Reading an antibody interface on an acidic helical protein, one swap at a time

How does a binder hold a surface that is crowded with acids yet dotted with oily patches? That is the problem posed by the YozE family protein from Staphylococcus. Aspartates and glutamates line the helices and loops of the chosen site, with leucines, a valine, an isoleucine and a phenylalanine among them, and a few lysines at one side. Positive charge should be welcome in some places and greasy contact in others, and a loop must often satisfy both at once.

Target, YozE family protein: MRISFYDYMVDNYLEDDSKYSDLAEDMEMDLEIDEQETDVEKLREYFKSKIEKDYIMKVVEDCLEAYENDRWI

Starting antibody, heavy then light variable chain: VH: EVQLVESGGGLVQPGGSLRLSCAASGFTINKGLIHWVRQAPGKGLEWVASIYLKVGSTYYADSVKGRFTISADTSKNTAYLQMNSLRAEDTAVYYCARGRDSNFGLNPRSLAYWGQGTLVTVSS VL: DIQMTQSPSSLSASVGDRVTITCRASQDIDDKLAWYQQKPGKAPKLLIYSADTLQSGVPSRFSGSRSGTDFTLTISSLQPEDFATYYCQQSYSSSRILTFGQGTKVEIK

Backbone model:
């Protein structure tokens, strides 16, 4: 079973002292995000629809890359 | 609608104890953080404590560490501030507050929701 | 710890004036700066977050800007309801503490 991106971020970054912890907190408070989603392209499109600032989208892309590289089969 | 209602303030002697409550509605306290912010009479805002109940983490200002304990009860959707060893400088209006609903601004600790405050007076 | 130095501590202004309040962070905090308005006997009200973004329902005469670690709140044309105390607050991601500026009281001239 593949961990969702939501669970990956919440499990790894909510207590982290980094720029990724702010994204994890935003995701944890978000009422619209699909907490079960594992498809990186669907997630990317979701975040693109919500985020205007390029530097914020860069943080998201970094996290999606980490998720893709760290996930289990 | 999001609401926060503080209670439990009052007059207490130095060295005494008091427990404040922050009853929440319109959201679950297991989402995001709850903060306590105080304001001494005629003074500015001072952050006191925060709880992130989902991860079990608590954070305190240096001025209250070891004396104050923040906690929460999800069944009552209520956060608490236990204040022990109270001092005159703890006299303040105590607010509970909550961050913004998410818009992915990476600014979850901008405090959009505040209660009306409860007064704690520490005096002989 | 991140220090927030706010200036001026008070100012007097007339309705219609342009008002500028500044806040300086002791270190880089990116755009993690919020502005609050507080009237006597009331809880603070969030005006601006992320340095320059208006909170929903806040009049467009309020604006925020950033230059490095210097942050500015501007009221383009002061209204009678804008006489209040204003606070900045940092929410930098690597800090678990919240830090407020000392406040700026805007009084009627």
């Amino acid at each position: 079973m593949r961990i969702s991106f939501y669970d990956y971020m919440v499990d790894n970054y909510l207590e982290d002292d980094s720029k990724y912890s702010d994204l994890a907190e935003d995701m944890e408070m978000d009422l619209e995000i699909d907490e079960q989603e594992t498809d990186v392209e669907k997630l990317r499109e979701y975040f693109k629809s919500k985020i205007e600032k390029d530097y914020i989208m860069k943080v998201v892309e970094d996290c999606l890359e980490a998720y893709e590289n760290d996930r289990w089969i | 609608e999001v609401q926060l209602v503080e209670s439990g303030g009052g007059l207490v002697q130095p060295g005494g104890s008091l427990r404040l409550s922050c009853a929440a509605s319109g959201f679950t306290i297991n989402k995001g953080l709850i903060h306590w912010v105080r304001q001494a009479p005629g003074k500015g805002l001072e952050w006191v404590a925060s709880i992130y109940l989902k991860v079990g983490s608590t954070y305190y200002a240096d001025s209250v560490k070891g004396r104050f304990t923040i906690s929460a009860d999800t069944s009552k959707n209520t956060a608490y501030l236990q204040m022990n060893s109270l001092r005159a400088e703890d006299t303040a209006v105590y607010y509970c507050a909550r961050g913004r609903d998410s818009n992915f601004g990476l600014n979850p600790r901008s405090l959009a929701y505040w209660g009306q405050g409860t007064l704690v007076t520490v005096s002989s | 710890d991140i220090q927030m130095t706010q200036s001026p501590s008070s100012l007097s202004a007339s309705v219609g004036d342009r008002v500028t309040i500044t806040c300086r962070a002791s270190q880089d905090i990116d755009d993690k700066l919020a502005w609050y308005q507080q009237k006597p006997g009331k809880a603070p009200k969030l005006l601006i977050y992320s340095a320059d973004t208006l909170q929903s329902g806040v009049p467009s005469r309020f604006s925020g800007s950033r230059s490095g670690t210097d942050f500015t709140l501007t009221i383009s044309s002061l209204q009678p309801e804008d006489f209040a105390t204003y606070y900045c607050q940092q929410s930098y991601s690597s800090s678990r503490i919240l830090t407020f500026g000392q406040g700026t009281k805007v009084e009627i001239k």

Every structure and every ranking here comes from a prediction model's view of the interface; none is a laboratory result. Residues are numbered straight along each chain. Each candidate is compared with the baseline, the best design so far, and replaces it only if it ranks higher.

1. What happens if two oily heavy-chain residues change shape but stay oily: V to L at position 55 in CDR-H2, and L to I at position 106 in CDR-H3? Result: the candidate ranks far lower, and the baseline stays. In the baseline, heavy V55 rests against target L14 and E15, while heavy L106 touches D22, L23, I56 and V59 and its backbone hydrogen-bonds to D26. The candidate's placement is too uncertain to read new contacts. Since both swaps preserve oiliness, side-chain shape may matter here, but the pair cannot be separated.

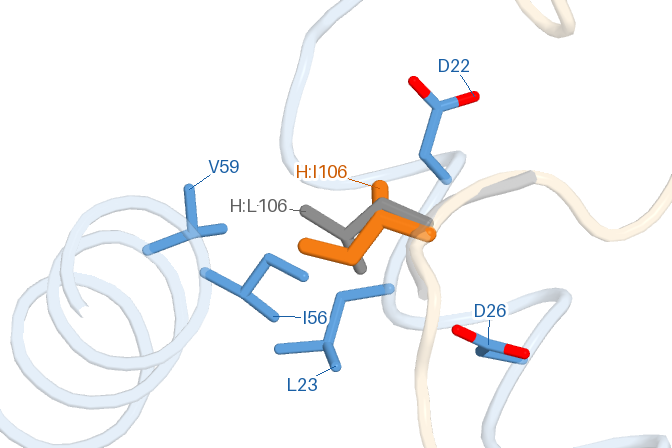
Heavy L to I at position 106, old side chain gray and new one orange, with target D22, L23, D26, I56 and V59 in blue. The close-ups each come from a single predicted structure, whose polar contacts are dashed; the discussion ignores those that don't recur across predictions.

2. Can the heavy CDR-H3 loop take F to Y at position 104 together with L to P at position 106? Result: this is a poorer predicted binder, so the baseline stays. Heavy F104 starts in a broad contact with target L23, D26, M27, D30, Y46, F47, K50 and I51, next to the L106 contacts described above. Neither new residue has a dependable position in the model. Proline is smaller and more rigid than leucine, which may suit position 106 badly, though the tyrosine could share the blame.

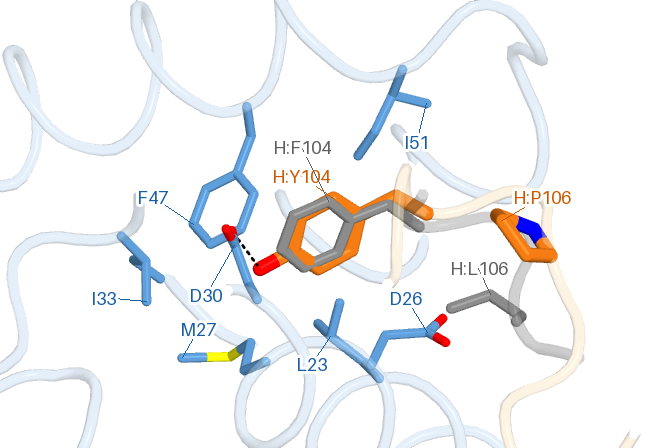
Heavy F to Y at position 104 and L to P at position 106, with target L23, D26, M27, D30, I33, F47 and I51.

3. What does an aromatic ring with a hydroxyl contribute in CDR-H2, if heavy position 52 goes from Y to L? Result: the candidate ranks higher and becomes the baseline. Heavy Y52 touches target L14, E25 and E28 and hydrogen-bonds to E28; L52 keeps L14, adds E15 and gives up the rest. Nearby, heavy K54 loses E28, V55 loses L14 and F104 loses Y46. Leucine is a natural oily partner for L14, but the contacts, fewer overall, don't really explain the gain.

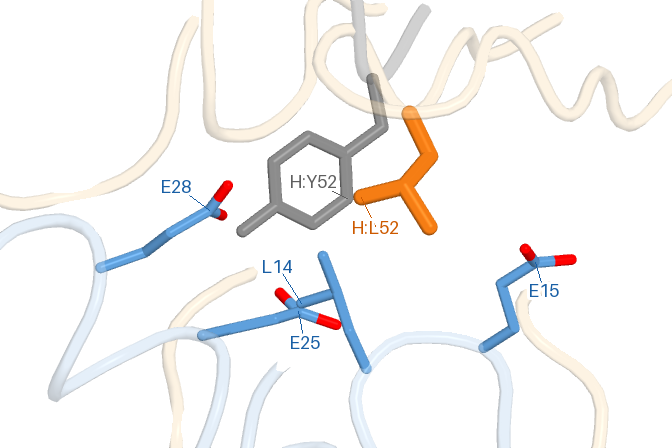
Heavy Y to L at position 52, with target L14, E15, E25 and E28.

4. Does CDR-H3 need its ring and its proline, or will F to L at heavy position 104 and P to N at heavy position 108 serve? Result: the candidate scores below the baseline, which stays. L104 keeps target D26, M27, F47, K50 and I51 but loses L23 and D30. P108 lies against D22 and E25, whereas N108 only comes near D26. Heavy L106 also loses V59, while heavy K54 gains E28 and light D31 gains Y55. Leucine's smaller surface may cover less of the site, but the two swaps arrive together.

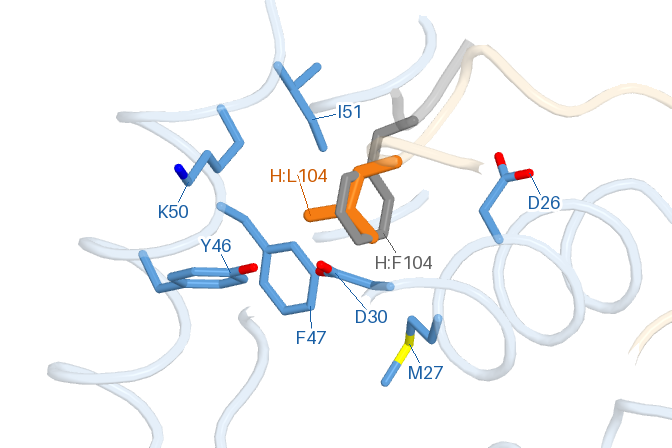
Heavy F to L at position 104, with target D26, M27, D30, Y46, F47, K50 and I51.

5. Is the side chain at heavy position 103 in CDR-H3 doing any work, if N becomes G? Result: the candidate ranks about level with the baseline, which stays. Both N103 and G103 have only a loose contact with target K50, which fits a small effect. Around them, heavy F104 regains Y46 and light S93 gains a hydrogen bond to D22, while heavy S102 loses its hydrogen bond to the D26 backbone and its contacts with D26 and M29.

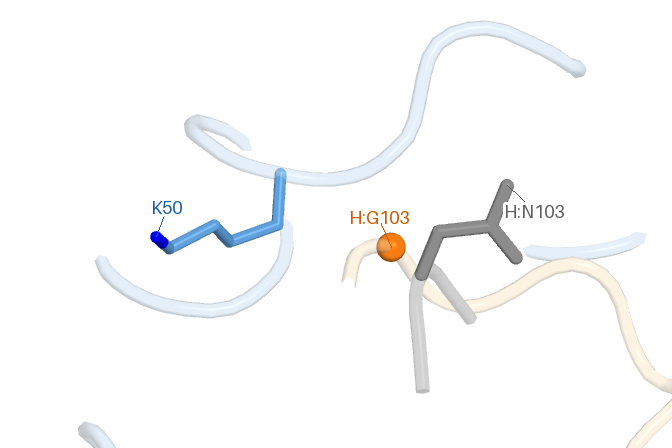
Heavy N to G at position 103, with target K50.

6. What if a charged light-chain residue in CDR-L3 turns oily, R to I at position 96? Result: the candidate is less likely to bind, by the model, and the baseline stays. Light R96 forms salt bridges with target D17 and E25 and hydrogen-bonds to the backbone of L14 and D16; I96 makes no lasting contact. Heavy K31 also loses its hydrogen bond to the E28 backbone, heavy L33 loses E25 and heavy K54 loses V10. Isoleucine has no charge to offer these acids, a likely reason for the drop.

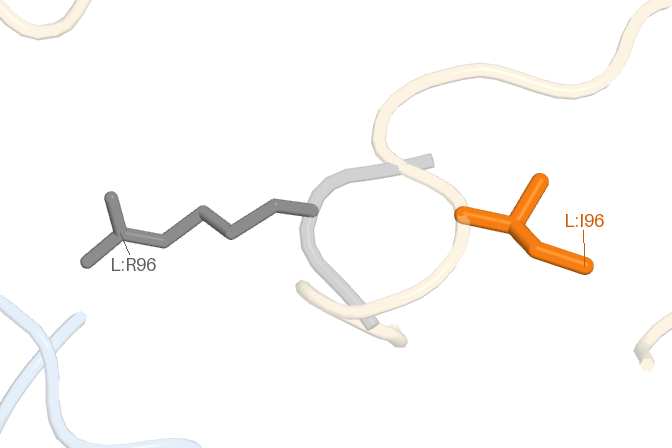
Light R to I at position 96, the old binder laid onto the new pose, with no target residue close enough to be drawn.

7. Is there room for a large aromatic in CDR-H2, S to W at heavy position 57? Result: the candidate ranks far lower, and the baseline stays. Heavy S57 makes a hydrogen bond to target E15. With tryptophan, the model can't settle on a trustworthy arrangement, so no replacement contact can be described. The large jump in size is the plainest suspect.

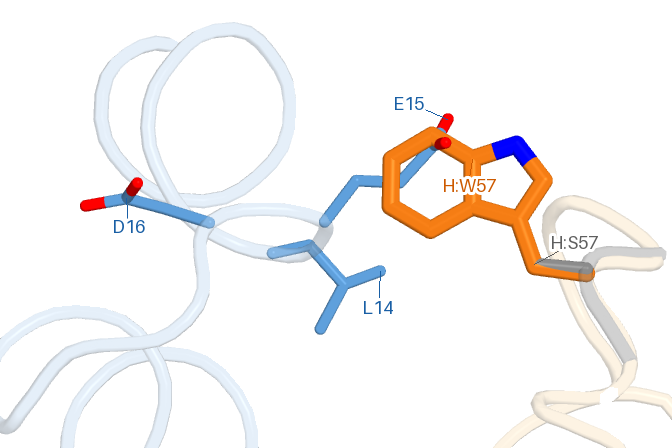
Heavy S to W at position 57, the variant laid onto the earlier design's pose, with target L14, E15 and D16.

8. Can heavy position 52 in CDR-H2 go from L to P while position 98, at the start of CDR-H3, goes from R to L? Result: the candidate is expected to have reduced affinity, and the baseline stays. L52 loses its hold on target L14 and E15, and R98 loses M29; neither replacement finds a stable partner. Heavy K31 trades the E28 backbone for that of D30, K54 trades L14 for E28, and V55 gains L14. Proline's smaller side chain may reach too little, but R98 changes as well.

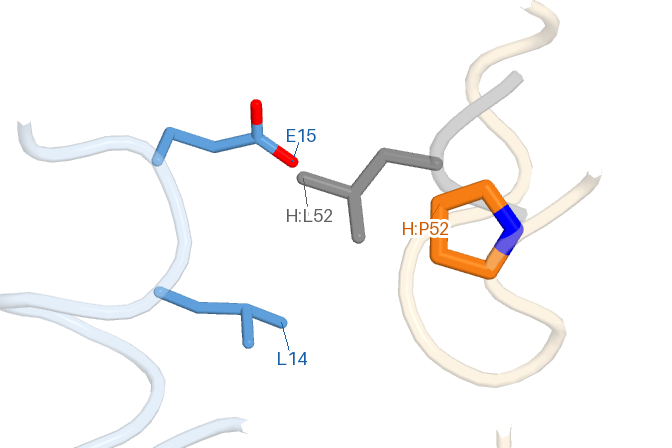
Heavy L to P at position 52, with target L14 and E15.

9. What does a positive charge do in CDR-H2, V to K at heavy position 55, alongside S to G at light position 94 in CDR-L3? Result: the candidate is a better predicted binder and becomes the baseline. Heavy V55 touches only target E15, while K55 reaches V10, L14 and E15. Light position 94 stays loosely near D17 either way, but its neighbor S93 gains a backbone-to-backbone hydrogen bond with S18 and another bond to D22. Lysine's length and charge plausibly suit this acidic edge, yet either swap may have contributed.

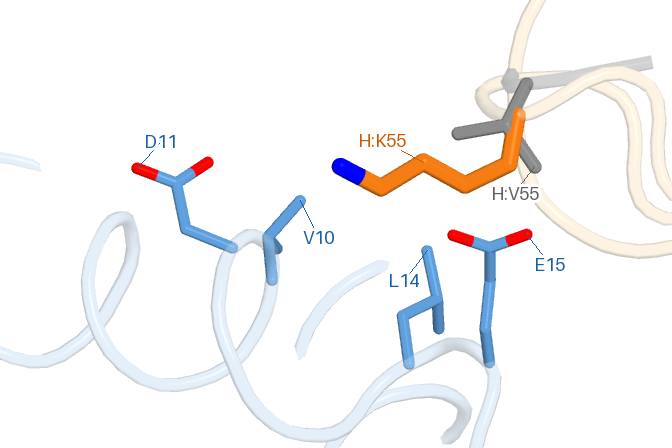
Heavy V to K at position 55, with target V10, D11, L14 and E15.

10. If one lysine is in place, does more charge help, with L to R at heavy position 52 and S to L at heavy position 102? Result: the candidate scores below the baseline, which stays. R52 forms new salt bridges with target E15 and E25 and still touches L14. But L102 lacks the hydrogen bond S102 makes to the D26 backbone, and it loses M29. Heavy K31 gains M29 and Y59 a hydrogen bond to E15, while G32 loses its backbone bond to E28, L33 loses E25 and K55 loses V10. Leucine's inability to hydrogen-bond through its side chain may outweigh the added charge.

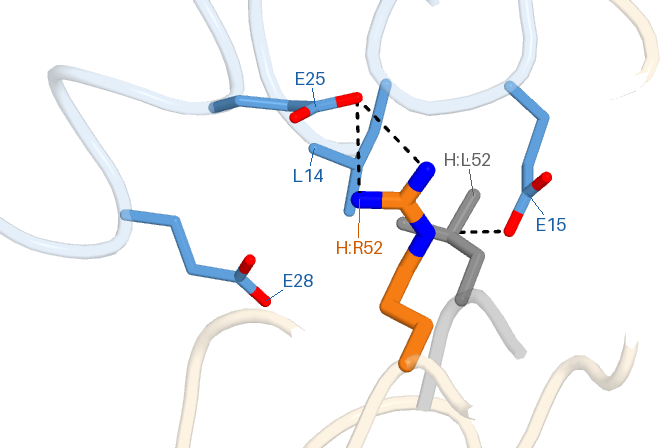
Heavy L to R at position 52, with target L14, E15, E25 and E28.

11. Could an arginine in CDR-H1 exploit the nearby glutamate, G to R at heavy position 32? Result: the candidate ranks far lower, and the baseline stays. Heavy G32 uses its backbone to hydrogen-bond with target E28. The model has no reliable placement for R32, so any benefit from its charge goes unseen. Glycine has no side chain, and the added bulk is probably what this spot can't absorb.

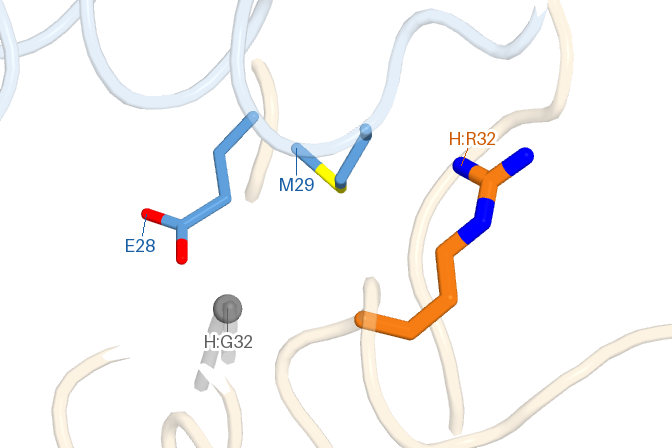
Heavy G to R at position 32, with target E28 and M29.

12. Are the two heavy-chain lysines replaceable, K to R at position 31 in CDR-H1 and K to N at position 55 in CDR-H2? Result: the candidate ranks lower, and the baseline stays. R31 still touches target E28 and gains a salt bridge with E35 and a hydrogen bond to Y6, but it drops K31's bond to the E28 backbone. N55 hydrogen-bonds to E15 while losing V10 and L14. Heavy L52 also loses E15, and light R96 its bond to the D16 backbone. Asparagine is shorter and uncharged, a possible cause, though not an isolated one.

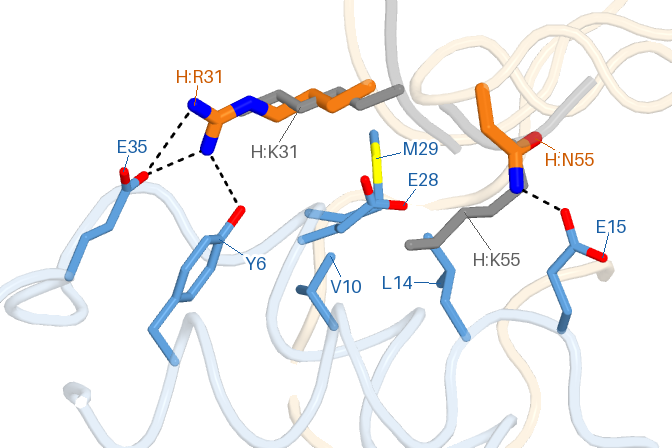
Heavy K to R at position 31 and K to N at position 55, with target Y6, V10, L14, E15, E28, M29 and E35.

13. Will CDR-H3 accept a ring in place of a leucine, L to F at heavy position 106, while R becomes Q at heavy position 109? Result: the candidate is a poorer predicted binder, and the baseline stays. F106 keeps every contact of L106, including the backbone hydrogen bond to target D26. R109 gives up salt bridges with D22 and E25, and Q109 sits only loosely near E25 and M29. Heavy L33 loses E25, heavy P108 loses D22 and light D31 loses its salt bridge with K53. The lost positive charge is the more visible change, but phenylalanine is not cleared.

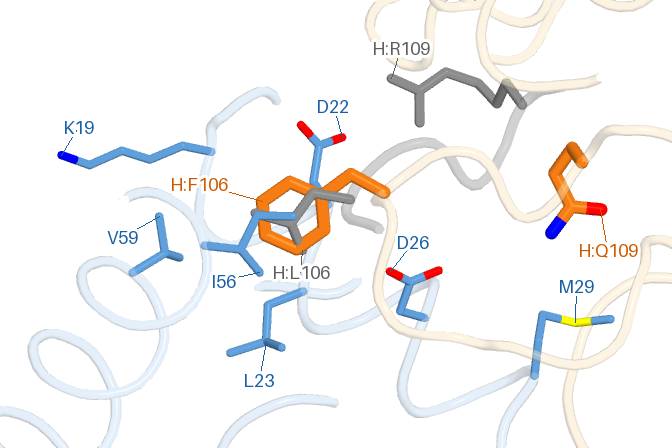
Heavy L to F at position 106 and R to Q at position 109, with target K19, D22, L23, D26, M29, I56 and V59.

14. What of an oily side chain in CDR-H1, G to L at heavy position 32, with L to Y at heavy position 106? Result: the candidate ranks far lower, and the baseline stays. The starting contacts are G32's backbone bond to target E28 and L106's oily grip on L23, I56 and V59, beside D22 and D26. Neither survives in a form that can be read with confidence. Both swaps add bulk, which may be the trouble, but the result can't be divided between them.

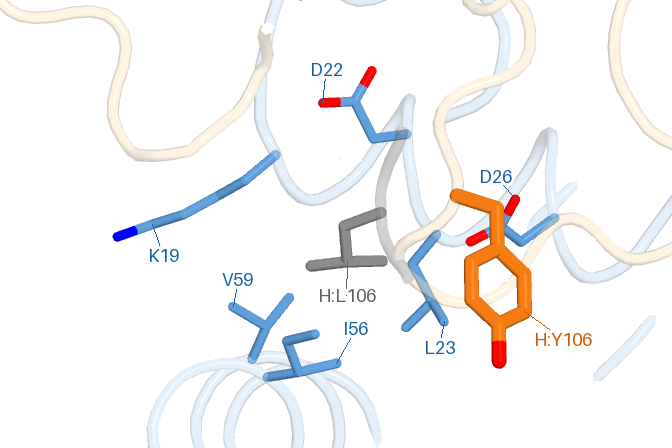
Heavy L to Y at position 106, the variant laid onto the earlier design's pose, with target K19, D22, L23, D26, I56 and V59.

15. Does the light chain have space for an aromatic in CDR-L2, S to Y at position 50? Result: the candidate ranks far lower, and the baseline stays. Light S50 sits loosely near target K53, while Y50 lies against Y55. That new contact comes with losses: light D31 gives up its salt bridge with K53 and its hydrogen bond to Y55, and light S93 its backbone pairing with S18. Heavy K54 gains E28. Tyrosine's bulk may be disturbing its light-chain neighbors.

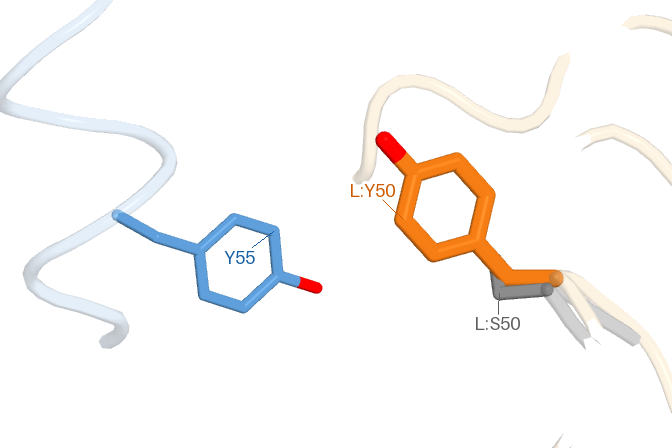
Light S to Y at position 50, the old binder laid onto the new pose, with target Y55.

16. Can the center of CDR-H3 become more polar, F to Q at heavy position 104 and G to N at heavy position 105? Result: the candidate ranks higher and becomes the baseline. Q104 keeps target D26, F47, K50 and I51, gives up L23 and M27, and hydrogen-bonds to D30. N105 retains G105's backbone bond to D26. Heavy D101 now touches L31, and S102 adds a bond to D26 and a backbone pairing with M29. A polar amide may suit this mixed surface better than a ring, but the two swaps share the credit.

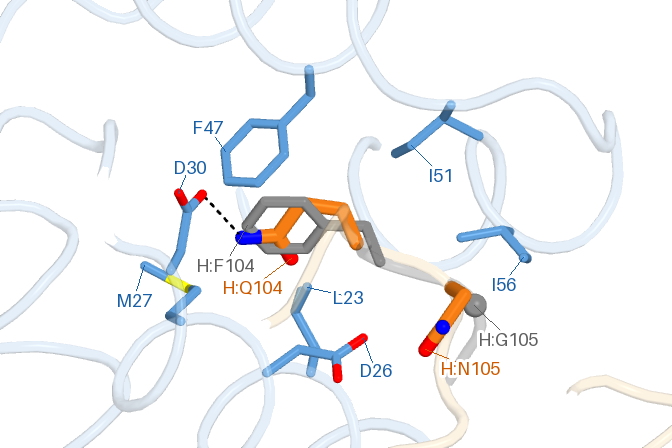
Heavy F to Q at position 104 and G to N at position 105, with target L23, D26, M27, D30, F47, I51 and I56.

17. How much depends on the small serine and the leucine of CDR-H3, if heavy position 102 goes from S to I and position 106 from L to Y? Result: the candidate ranks far lower, and the baseline stays. I102 still touches target D26 and D30 but loses M29 and all of S102's hydrogen bonds. Y106 keeps D22, L23 and I56 yet loses V59 and the backbone bond to D26, which heavy N107 picks up. Heavy D101 loses L31, and Q104 loses F47 and its bond to D30. Isoleucine's nonpolar side chain can't replace serine's hydrogen bonding, a likely part of the drop.

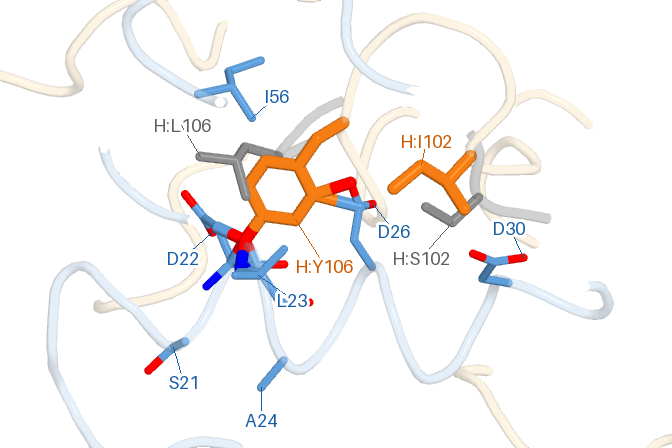
Heavy L to Y at position 106 and S to I at position 102, with target S21, D22, L23, A24, D26, D30 and I56.

The best design overall is therefore the candidate from trial 16. It carries heavy L52, K55, Q104 and N105 and light G94, and it ranks far above the starting antibody, with a confidently predicted interface.

Final design, heavy then light variable chain: VH: EVQLVESGGGLVQPGGSLRLSCAASGFTINKGLIHWVRQAPGKGLEWVASILLKKGSTYYADSVKGRFTISADTSKNTAYLQMNSLRAEDTAVYYCARGRDSNQNLNPRSLAYWGQGTLVTVSS VL: DIQMTQSPSSLSASVGDRVTITCRASQDIDDKLAWYQQKPGKAPKLLIYSADTLQSGVPSRFSGSRSGTDFTLTISSLQPEDFATYYCQQSYSGSRILTFGQGTKVEIK

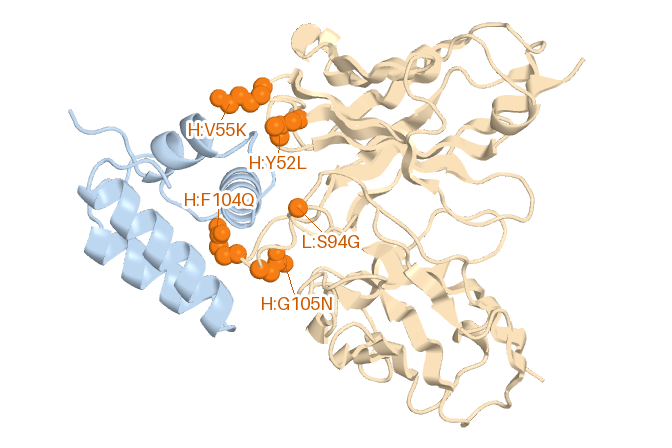
The whole final complex, target pale blue and binder pale orange, with the side chains that differ from the start as orange spheres.

What does this target want from a binder? The predictions favor positive charge where the acids gather. Light R96 faces target D17 and E25, and its loss alone lowers the ranking; heavy R109 answers D22 and E25, though its swap was tested only with another. At heavy position 55, lysine is in the better design and asparagine in a poorer one, each time with a partner swap. Charge is not a cure-all: arginine at heavy position 52 makes salt bridges, yet its candidate ranks lower.

They also favor leucine at two heavy positions. At 52, beside target L14, it beats tyrosine on its own, and the candidates with proline or arginine there fall behind. At 106, by L23, I56 and V59, every candidate with isoleucine, proline, phenylalanine or tyrosine ranks lower, always with a second swap involved. Heavy S102 seems best left small and able to hydrogen-bond near D26, and glutamine at 104 looks promising alongside N105.

The clearest thing to avoid is bulk in tight places. Arginine at heavy 32, tryptophan at heavy 57 and tyrosine at light 50 each cause a large predicted drop alone. Heavy position 103, by contrast, seems tolerant, at least of glycine. Whether any of these designs binds remains a question for experiment.